# Mutating a minibinder against an actinomycete SDR family oxidoreductase

The target was an oxidoreductase of the short-chain dehydrogenase/reductase (SDR) family from Actinomycetes, and the sequence used may represent a single domain.

Target sequence: MISLTETLAEELGPRIRVNAVAPAVVKTKFAEALYVGREEEAAAGYPLKRLGEPDDIGSLVAFLLSDESSWITGQTIVADGGVSLTGGV

The site comprised an exposed strand, its adjoining loops and the neighbouring helices. The starting binder, 83 residues long, laid its third strand along the target strand and its second helix across a target helix.

Starting binder: LPVVIRKPNGFELTIYHKSRGGNHLFVLSFREEKPVSKVETLKVKIKAVERMMEEVKDKDEESYLIFKAVRKALERKLKRAQQ

Modelled complex:
Amino acid sequence: MISLTETLAEELGPRIRVNAVAPAVVKTKFAEALYVGREEEAAAGYPLKRLGEPDDIGSLVAFLLSDESSWITGQTIVADGGVSLTGGV
Amino acid sequence: LPVVIRKPNGFELTIYHKSRGGNHLFVLSFREEKPVSKVETLKVKIKAVERMMEEVKDKDEESYLIFKAVRKALERKLKRAQQ
Repeated sequence: MISLTETLAEELGPRIRVNAVAPAVVKTKFAEALYVGREEEAAAGYPLKRLGEPDDIGSLVAFLLSDESSWITGQTIVADGGVSLTGGV
Repeated sequence: LPVVIRKPNGFELTIYHKSRGGNHLFVLSFREEKPVSKVETLKVKIKAVERMMEEVKDKDEESYLIFKAVRKALERKLKRAQQ
């Protein structure tokens, strides 16, 4: 399947790089009350054994915005602590 | 919704926020055609991220916190570039 990210990267290069980040659940202040005391259960299906935090995604996006990633375009980066590999269990 | 920043040298930065139907953050980065300082480039990207933060404020806490973390990471890069 040709994604929107791949299509836009092809059409807008070389002047514009287009990438996407697909995060899993990221902890928020509103959601913290729902998993306090249960974080180990919620994270059991993650190879990295923790839920994501905003900084986990923010650093990746900042890298993709910077010249440090100048050879990367058309890519969807799954940033999910590995949970998609285990089916979320 | 895209946020577009245009500078006199033709630089544009657009950051697309994930729609409700998917878990994707679209990241567009313009390659600058004219030499500009790394400091100026980072300042422009920080302003674009701040606009995205404003757009989602009080509407989407997860996106707001992610954009705030992006701003923090870009500010660290800016601080290093100014040394």

All structures and binding effects described here were computed, not measured. Each candidate was made from the best design so far and compared with it, and every mutation was in the binder.

## Candidate 1

Predicted affinity for the target after p.Leu13Tyr and p.Ala69Ile: greatly reduced. No reliable binding pose emerged. Binder Leu13, in strand 2, had made no stable contact, whereas Ala69, in helix 2, had rested against target Pro54 and Asp55. A branched isoleucine may have crowded that spot, but the two effects could not be separated. Both mutations were dropped.

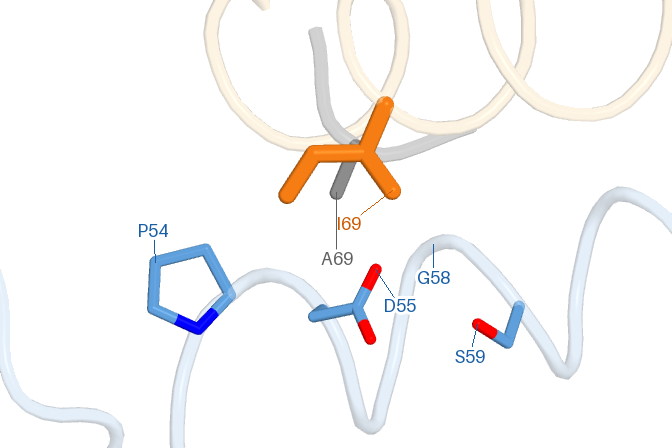
The p.Ala69Ile site near target Pro54, Asp55, Gly58 and Ser59, with the old side chain gray, the new one orange and target residues blue. Only one of the repeated predictions is pictured each time, with dashes for its possible hydrogen bonds; some don't hold up in repeat predictions, and the text doesn't count them.

## Candidate 2

With p.Asn23Asp, p.Ala73Arg and p.Leu74Met, the binder's modelled hold on the target loosened. In helix 2, Arg73 formed a salt bridge with target Asp55, but binder Lys72 lost its own, suggesting an exchange with little net gain. Met74 only grazed target Ala62, against which leucine had packed. Asp23, in strand 3, gave up only marginal contacts. The set was discarded.

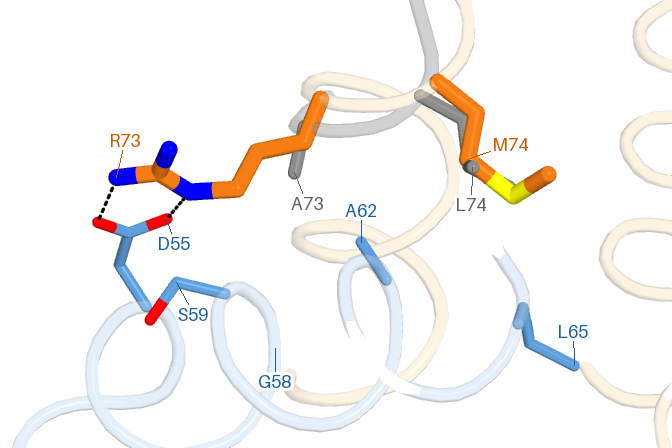
The p.Ala73Arg and p.Leu74Met sites beside target Asp55, Ser59, Ala62 and Leu65.

## Candidate 3

The binder mutation p.Glu33Ser was expected to leave affinity essentially intact. The loop glutamate had leaned on target Arg15, and serine made no lasting contact, so that interaction appeared dispensable. The starting design remained the best so far.

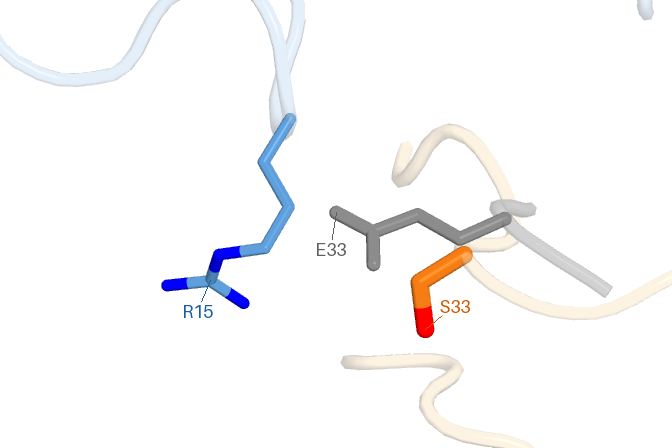
The p.Glu33Ser site next to target Arg15.

## Candidate 4

Computed affinity after p.Glu33Lys and p.Leu74Glu: much lower. The complex could not be modelled with confidence. Lysine brought positive charge to a position beside target Arg15, while glutamate replaced a hydrophobic contact with target Ala62. Repulsion or the cost of burying a charge could have been responsible. Neither mutation was kept.

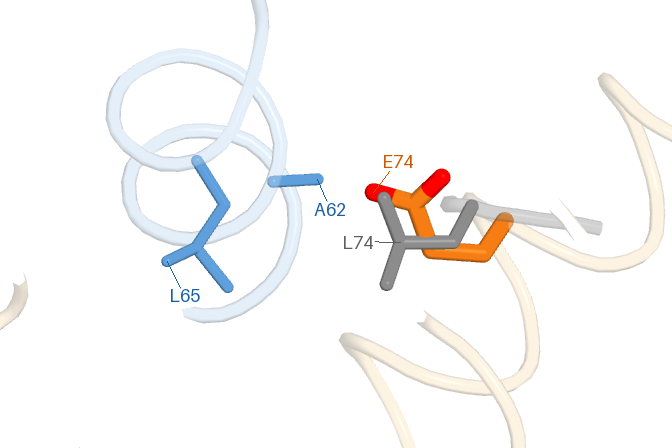
The p.Leu74Glu site facing target Ala62 and Leu65.

## Candidate 5

With p.Lys77Glu, the predicted hold on the target loosened sharply. This helix 2 lysine had lain against target Ala62 and Ser66 and formed a salt bridge with target Glu68. Glutamate kept none of these contacts, and binder Ser29 and Lys45 stopped packing against target Leu65. The reversed charge was probably repelled by the acidic target loop. Lysine was retained.

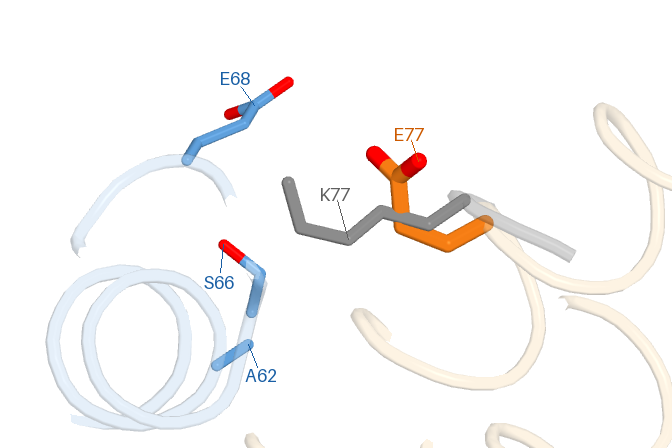
The p.Lys77Glu site with target Ala62, Ser66 and Glu68.

## Candidate 6

Together, p.Glu33Pro, p.Ala69Glu and p.Ala73Val were expected to lower affinity severely. No dependable pose was found. Glu69 put an acid where alanine had touched target Asp55, a plausible source of repulsion. Proline could also have constrained the binder loop, and valine added bulk near target Gly58, Ser59 and Ala62. All three were set aside.

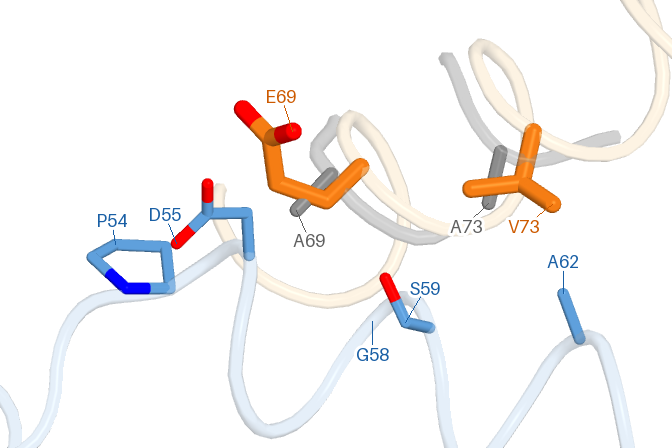
The p.Ala69Glu and p.Ala73Val sites along target Pro54, Asp55, Gly58, Ser59 and Ala62.

## Candidate 7

Predicted affinity after p.Phe30Val and p.Val70Thr: improved. Threonine, similar in shape to valine, preserved the helix 2 packing against target Gly58, Val61 and Ala62 and added a hydrogen bond to the Gly58 backbone.

In strand 3, Phe30 had contacted target Ile16, whereas Val30 packed against target Leu65 and paired its backbone with target Arg17. The backbone bond to target Val21 passed from binder Leu25 to Phe26, suggesting that the strand had slipped by one residue. Either mutation could have supplied the gain, and the pair became the best design so far.

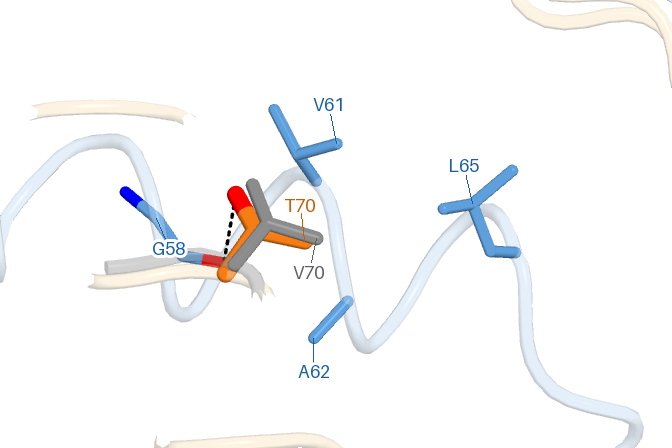
The p.Val70Thr site among target Gly58, Val61, Ala62 and Leu65.

## Candidate 8

With p.Glu32Lys and p.Ala69Ile, the modelled hold weakened greatly. In the binder loop, Lys32 kept the backbone bond to target Arg15 but lost glutamate's salt bridge with target Arg17 and its packing against both arginines. Ile69 reached target Gly58, while binder Glu61 and Glu62 lost hydrogen bonds to the target backbone, as though the extra bulk had displaced helix 2. Neither was carried forward.

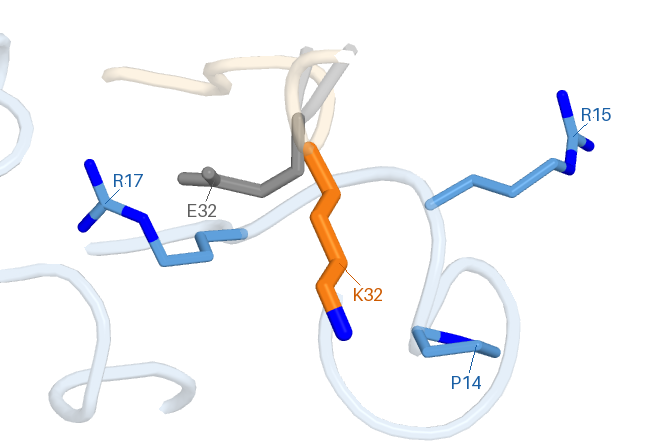
The p.Glu32Lys site near target Pro14, Arg15 and Arg17.

## Candidate 9

The mutation p.Val27Arg was expected to raise affinity. Since the apparent strand slip, Val27 had made only glancing contacts. Arginine reached target Leu4 and Val18 and hydrogen-bonded to target Thr5. Its long aliphatic stem and polar tip seemed well suited to this mixed surface. This candidate became the best design so far.

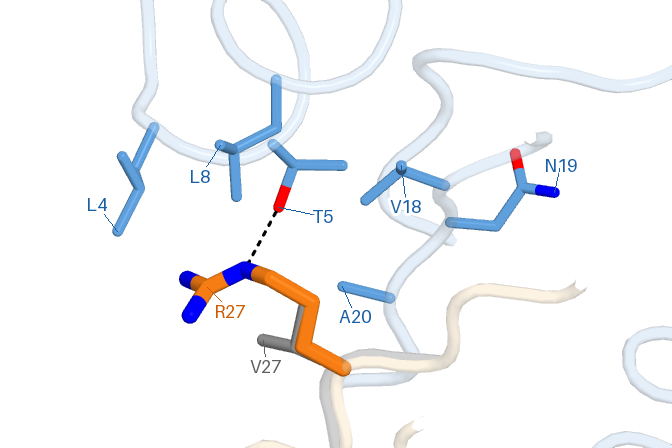
The p.Val27Arg site with target Leu4, Thr5, Leu8 and Val18.

## Candidate 10

Computed affinity after p.Glu62Leu: reduced. The helix 2 glutamate had touched target Val25, Val26 and Thr28 and hydrogen-bonded to the Val26 backbone. Leucine retained only the packing against Val26, and binder Glu61 lost its bond to target Lys29. Despite the nearby valines, this loop appeared to need a polar partner for its backbone. Glutamate stayed.

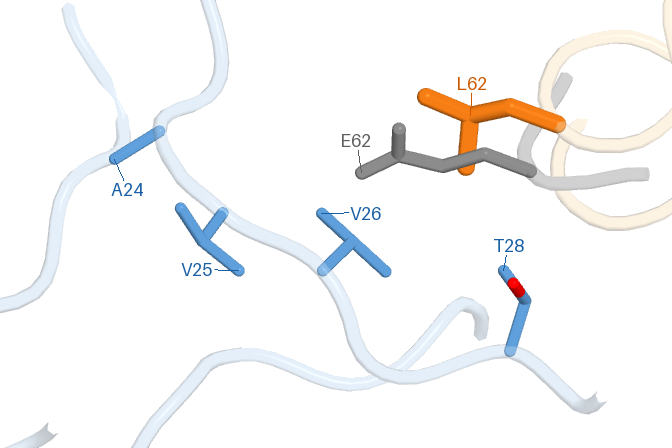
The p.Glu62Leu site against target Ala24, Val25, Val26 and Thr28.

## Candidate 11

With p.Arg27Asp, p.Leu65Phe and p.Ala73Arg, the predicted hold became far weaker. The short Asp27 still bonded to target Thr5 but no longer packed against target Leu4 or Val18. In helix 2, Phe65 added a contact with target Phe30, and Arg73 bridged to target Asp55, while binder Glu61 lost its bond to target Lys29. Lost packing and helix crowding were both possible causes. The set was rejected.

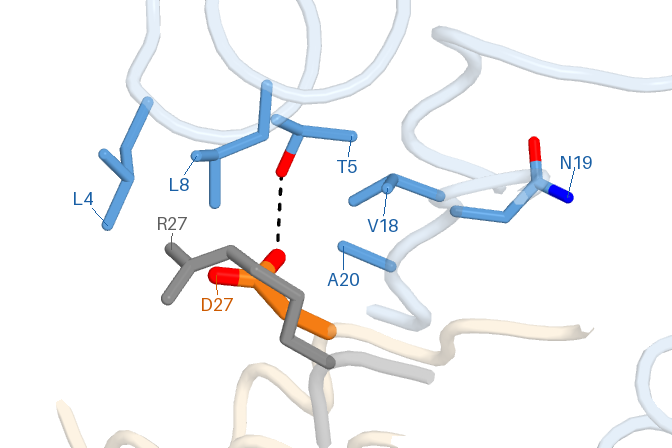
The p.Arg27Asp site with target Leu4, Thr5, Leu8 and Val18.

## Candidate 12

The combination of p.Lys45Ser, p.Ile66Thr and p.Ala69Gly was expected to lower affinity. Each shortened a side chain. In helix 1, Ser45 lost lysine's backbone hydrogen bond to target Leu65 and most of its packing there. In helix 2, Thr66 kept target Ile57 but lost Val26, and Gly69 gave up the packing against target Pro54 and Asp55. The interface had probably thinned too much, and none was kept.

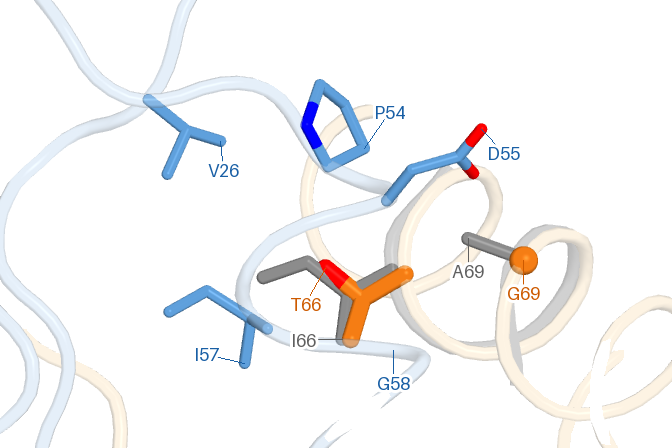
The p.Ile66Thr and p.Ala69Gly sites near target Val26, Pro54, Asp55 and Ile57.

## Candidate 13

Predicted affinity after p.Lys18Glu, p.Ser29Met and p.Lys38Arg: improved. In strand 3, Met29 packed against target Val18, which serine had only brushed. Arg38, in helix 1, preserved the salt bridge with target Asp67, and position 18, in strand 2, stayed clear of the target. The added hydrophobic contact was a plausible explanation, though it was not tested alone. All three entered the best design so far.

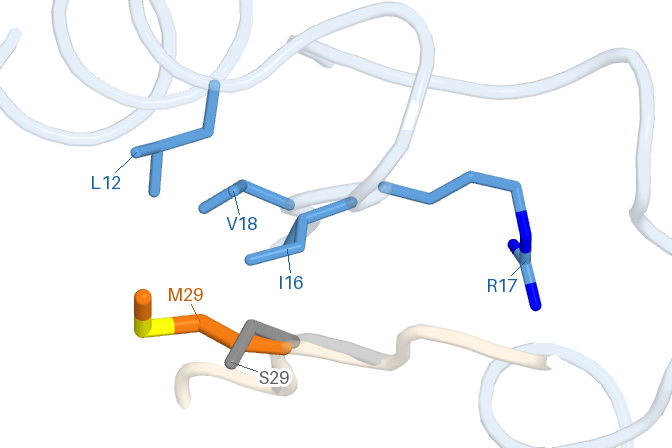
The p.Ser29Met site facing target Leu12, Ile16, Arg17 and Val18.

## Candidate 14

With p.Gln82Leu, the modelled hold was about the same. Neither side chain, at the end of helix 2, engaged the target. The mutation was not adopted.

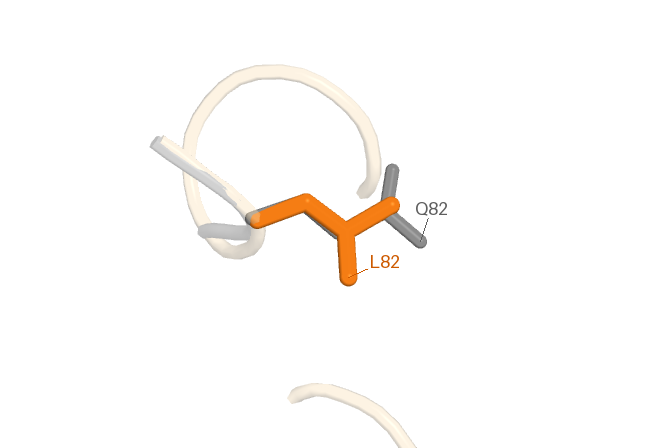
The p.Gln82Leu site, with no target residue near enough to draw.

## Candidate 15

The strand 3 mutations p.His24Met, p.Met29Leu and p.Arg31Tyr were expected to lower affinity. Met24 still touched target Pro23, Leu29 contacted target Ile16 as well as Val18, and Tyr31 kept arginine's packing while removing a like charge near target Arg15. Binder Ile15 lost target Leu65, but overall the contacts did not explain the decline. The set was dropped.

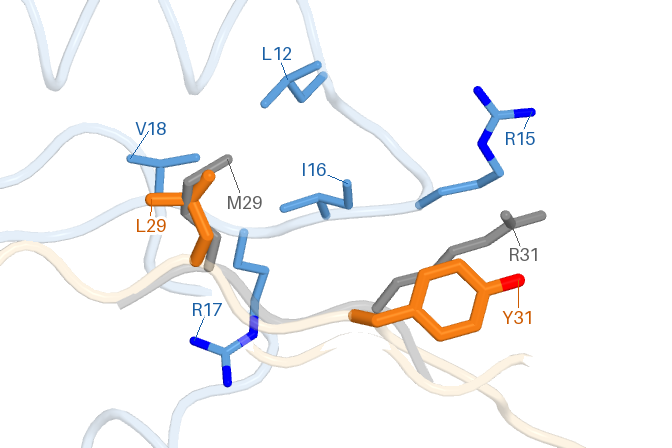
The p.Met29Leu and p.Arg31Tyr sites along target Arg15, Ile16, Arg17 and Val18.

## Candidate 16

Computed affinity after p.Lys72Asn and p.Ala73His: roughly unchanged. Asn72 lost the salt bridge with target Asp55, while His73 hydrogen-bonded to that aspartate and packed against target Ser59. Binder Ala69 and Thr70 shed some packing. Gains and losses in helix 2 seemed to cancel, and the pair was not retained.

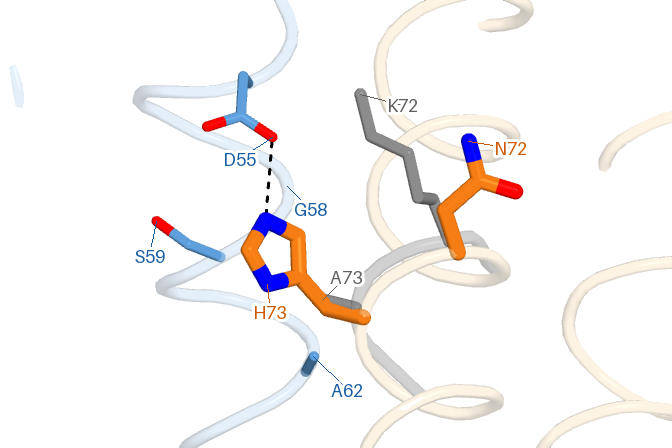
The p.Lys72Asn and p.Ala73His sites near target Asp55, Gly58, Ser59 and Ala62.

## Candidate 17

With p.Leu13Ile, p.Arg20Asn and p.Ala69Gly, the predicted hold barely changed. In strand 2, Ile13 packed against target Leu65, which leucine had only skimmed, and position 20 remained out of contact. Gly69 again lost packing, but binder Ile66 picked up target Pro54, perhaps compensating. The best design so far stood.

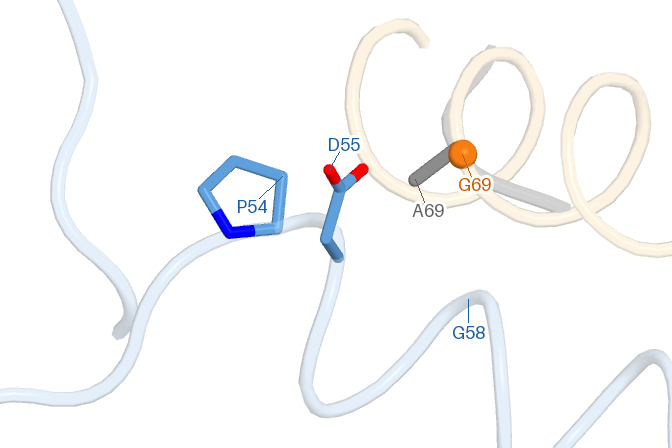
The p.Ala69Gly site over target Pro54, Asp55 and Gly58.

## Candidate 18

The mutation p.Asp58Gly was expected to leave affinity about where it was. This binder loop position made no stable target contact with either residue, and the change was not kept.

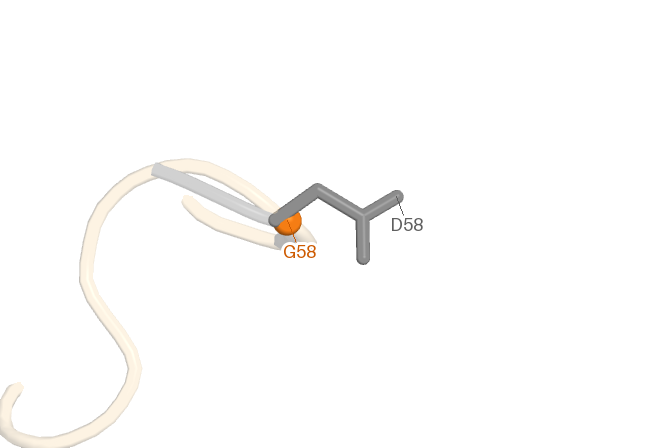
The p.Asp58Gly site, with no target residue within drawing range.

## The resulting design and what the target wanted

Candidate 13 was the best overall, carrying p.Lys18Glu, p.Val27Arg, p.Ser29Met, p.Phe30Val, p.Lys38Arg and p.Val70Thr. Its interface was modelled with confidence, and its predicted binding was far better than that of the starting design.

Final binder: LPVVIRKPNGFELTIYHESRGGNHLFRLMVREEKPVSRVETLKVKIKAVERMMEEVKDKDEESYLIFKATRKALERKLKRAQQ

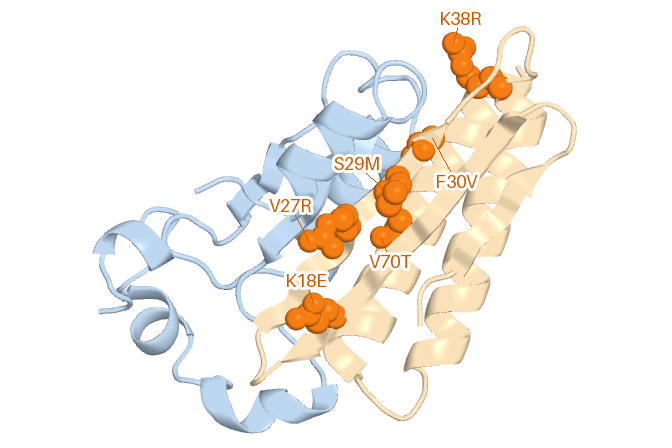
The final complex, with the target pale blue, the binder pale orange and side chains that differ from the start as orange spheres.

The predictions favored a binder strand paired through Phe26, Leu28 and Val30 with the backbone of target Val21, Asn19 and Arg17. Binder Leu28 and Val30 supplied hydrophobic cover for target Leu65. Long side chains suited the other face, with Arg27 reaching target Leu4, Thr5 and Val18, and Met29, favored as part of a set, also meeting Val18.

Along binder helix 2, the models favored Glu61 and Glu62 bonding to the target loop backbone, hydrophobic residues at 65, 66 and 74, a small residue at 69 and, alongside Val30, threonine at 70. Positive charges at binder 38 and 77 matched target Asp67 and Glu68, while target Asp55 could be served by Lys72 or His73.

The clearest changes to avoid were an acid at binder 77 and leucine at 62, each predicted to weaken binding on its own. Larger residues at 69, arginine at 73, replacements for Leu74 and lysine near target Arg15 and Arg17 were also disfavored, though they were tried only in combinations.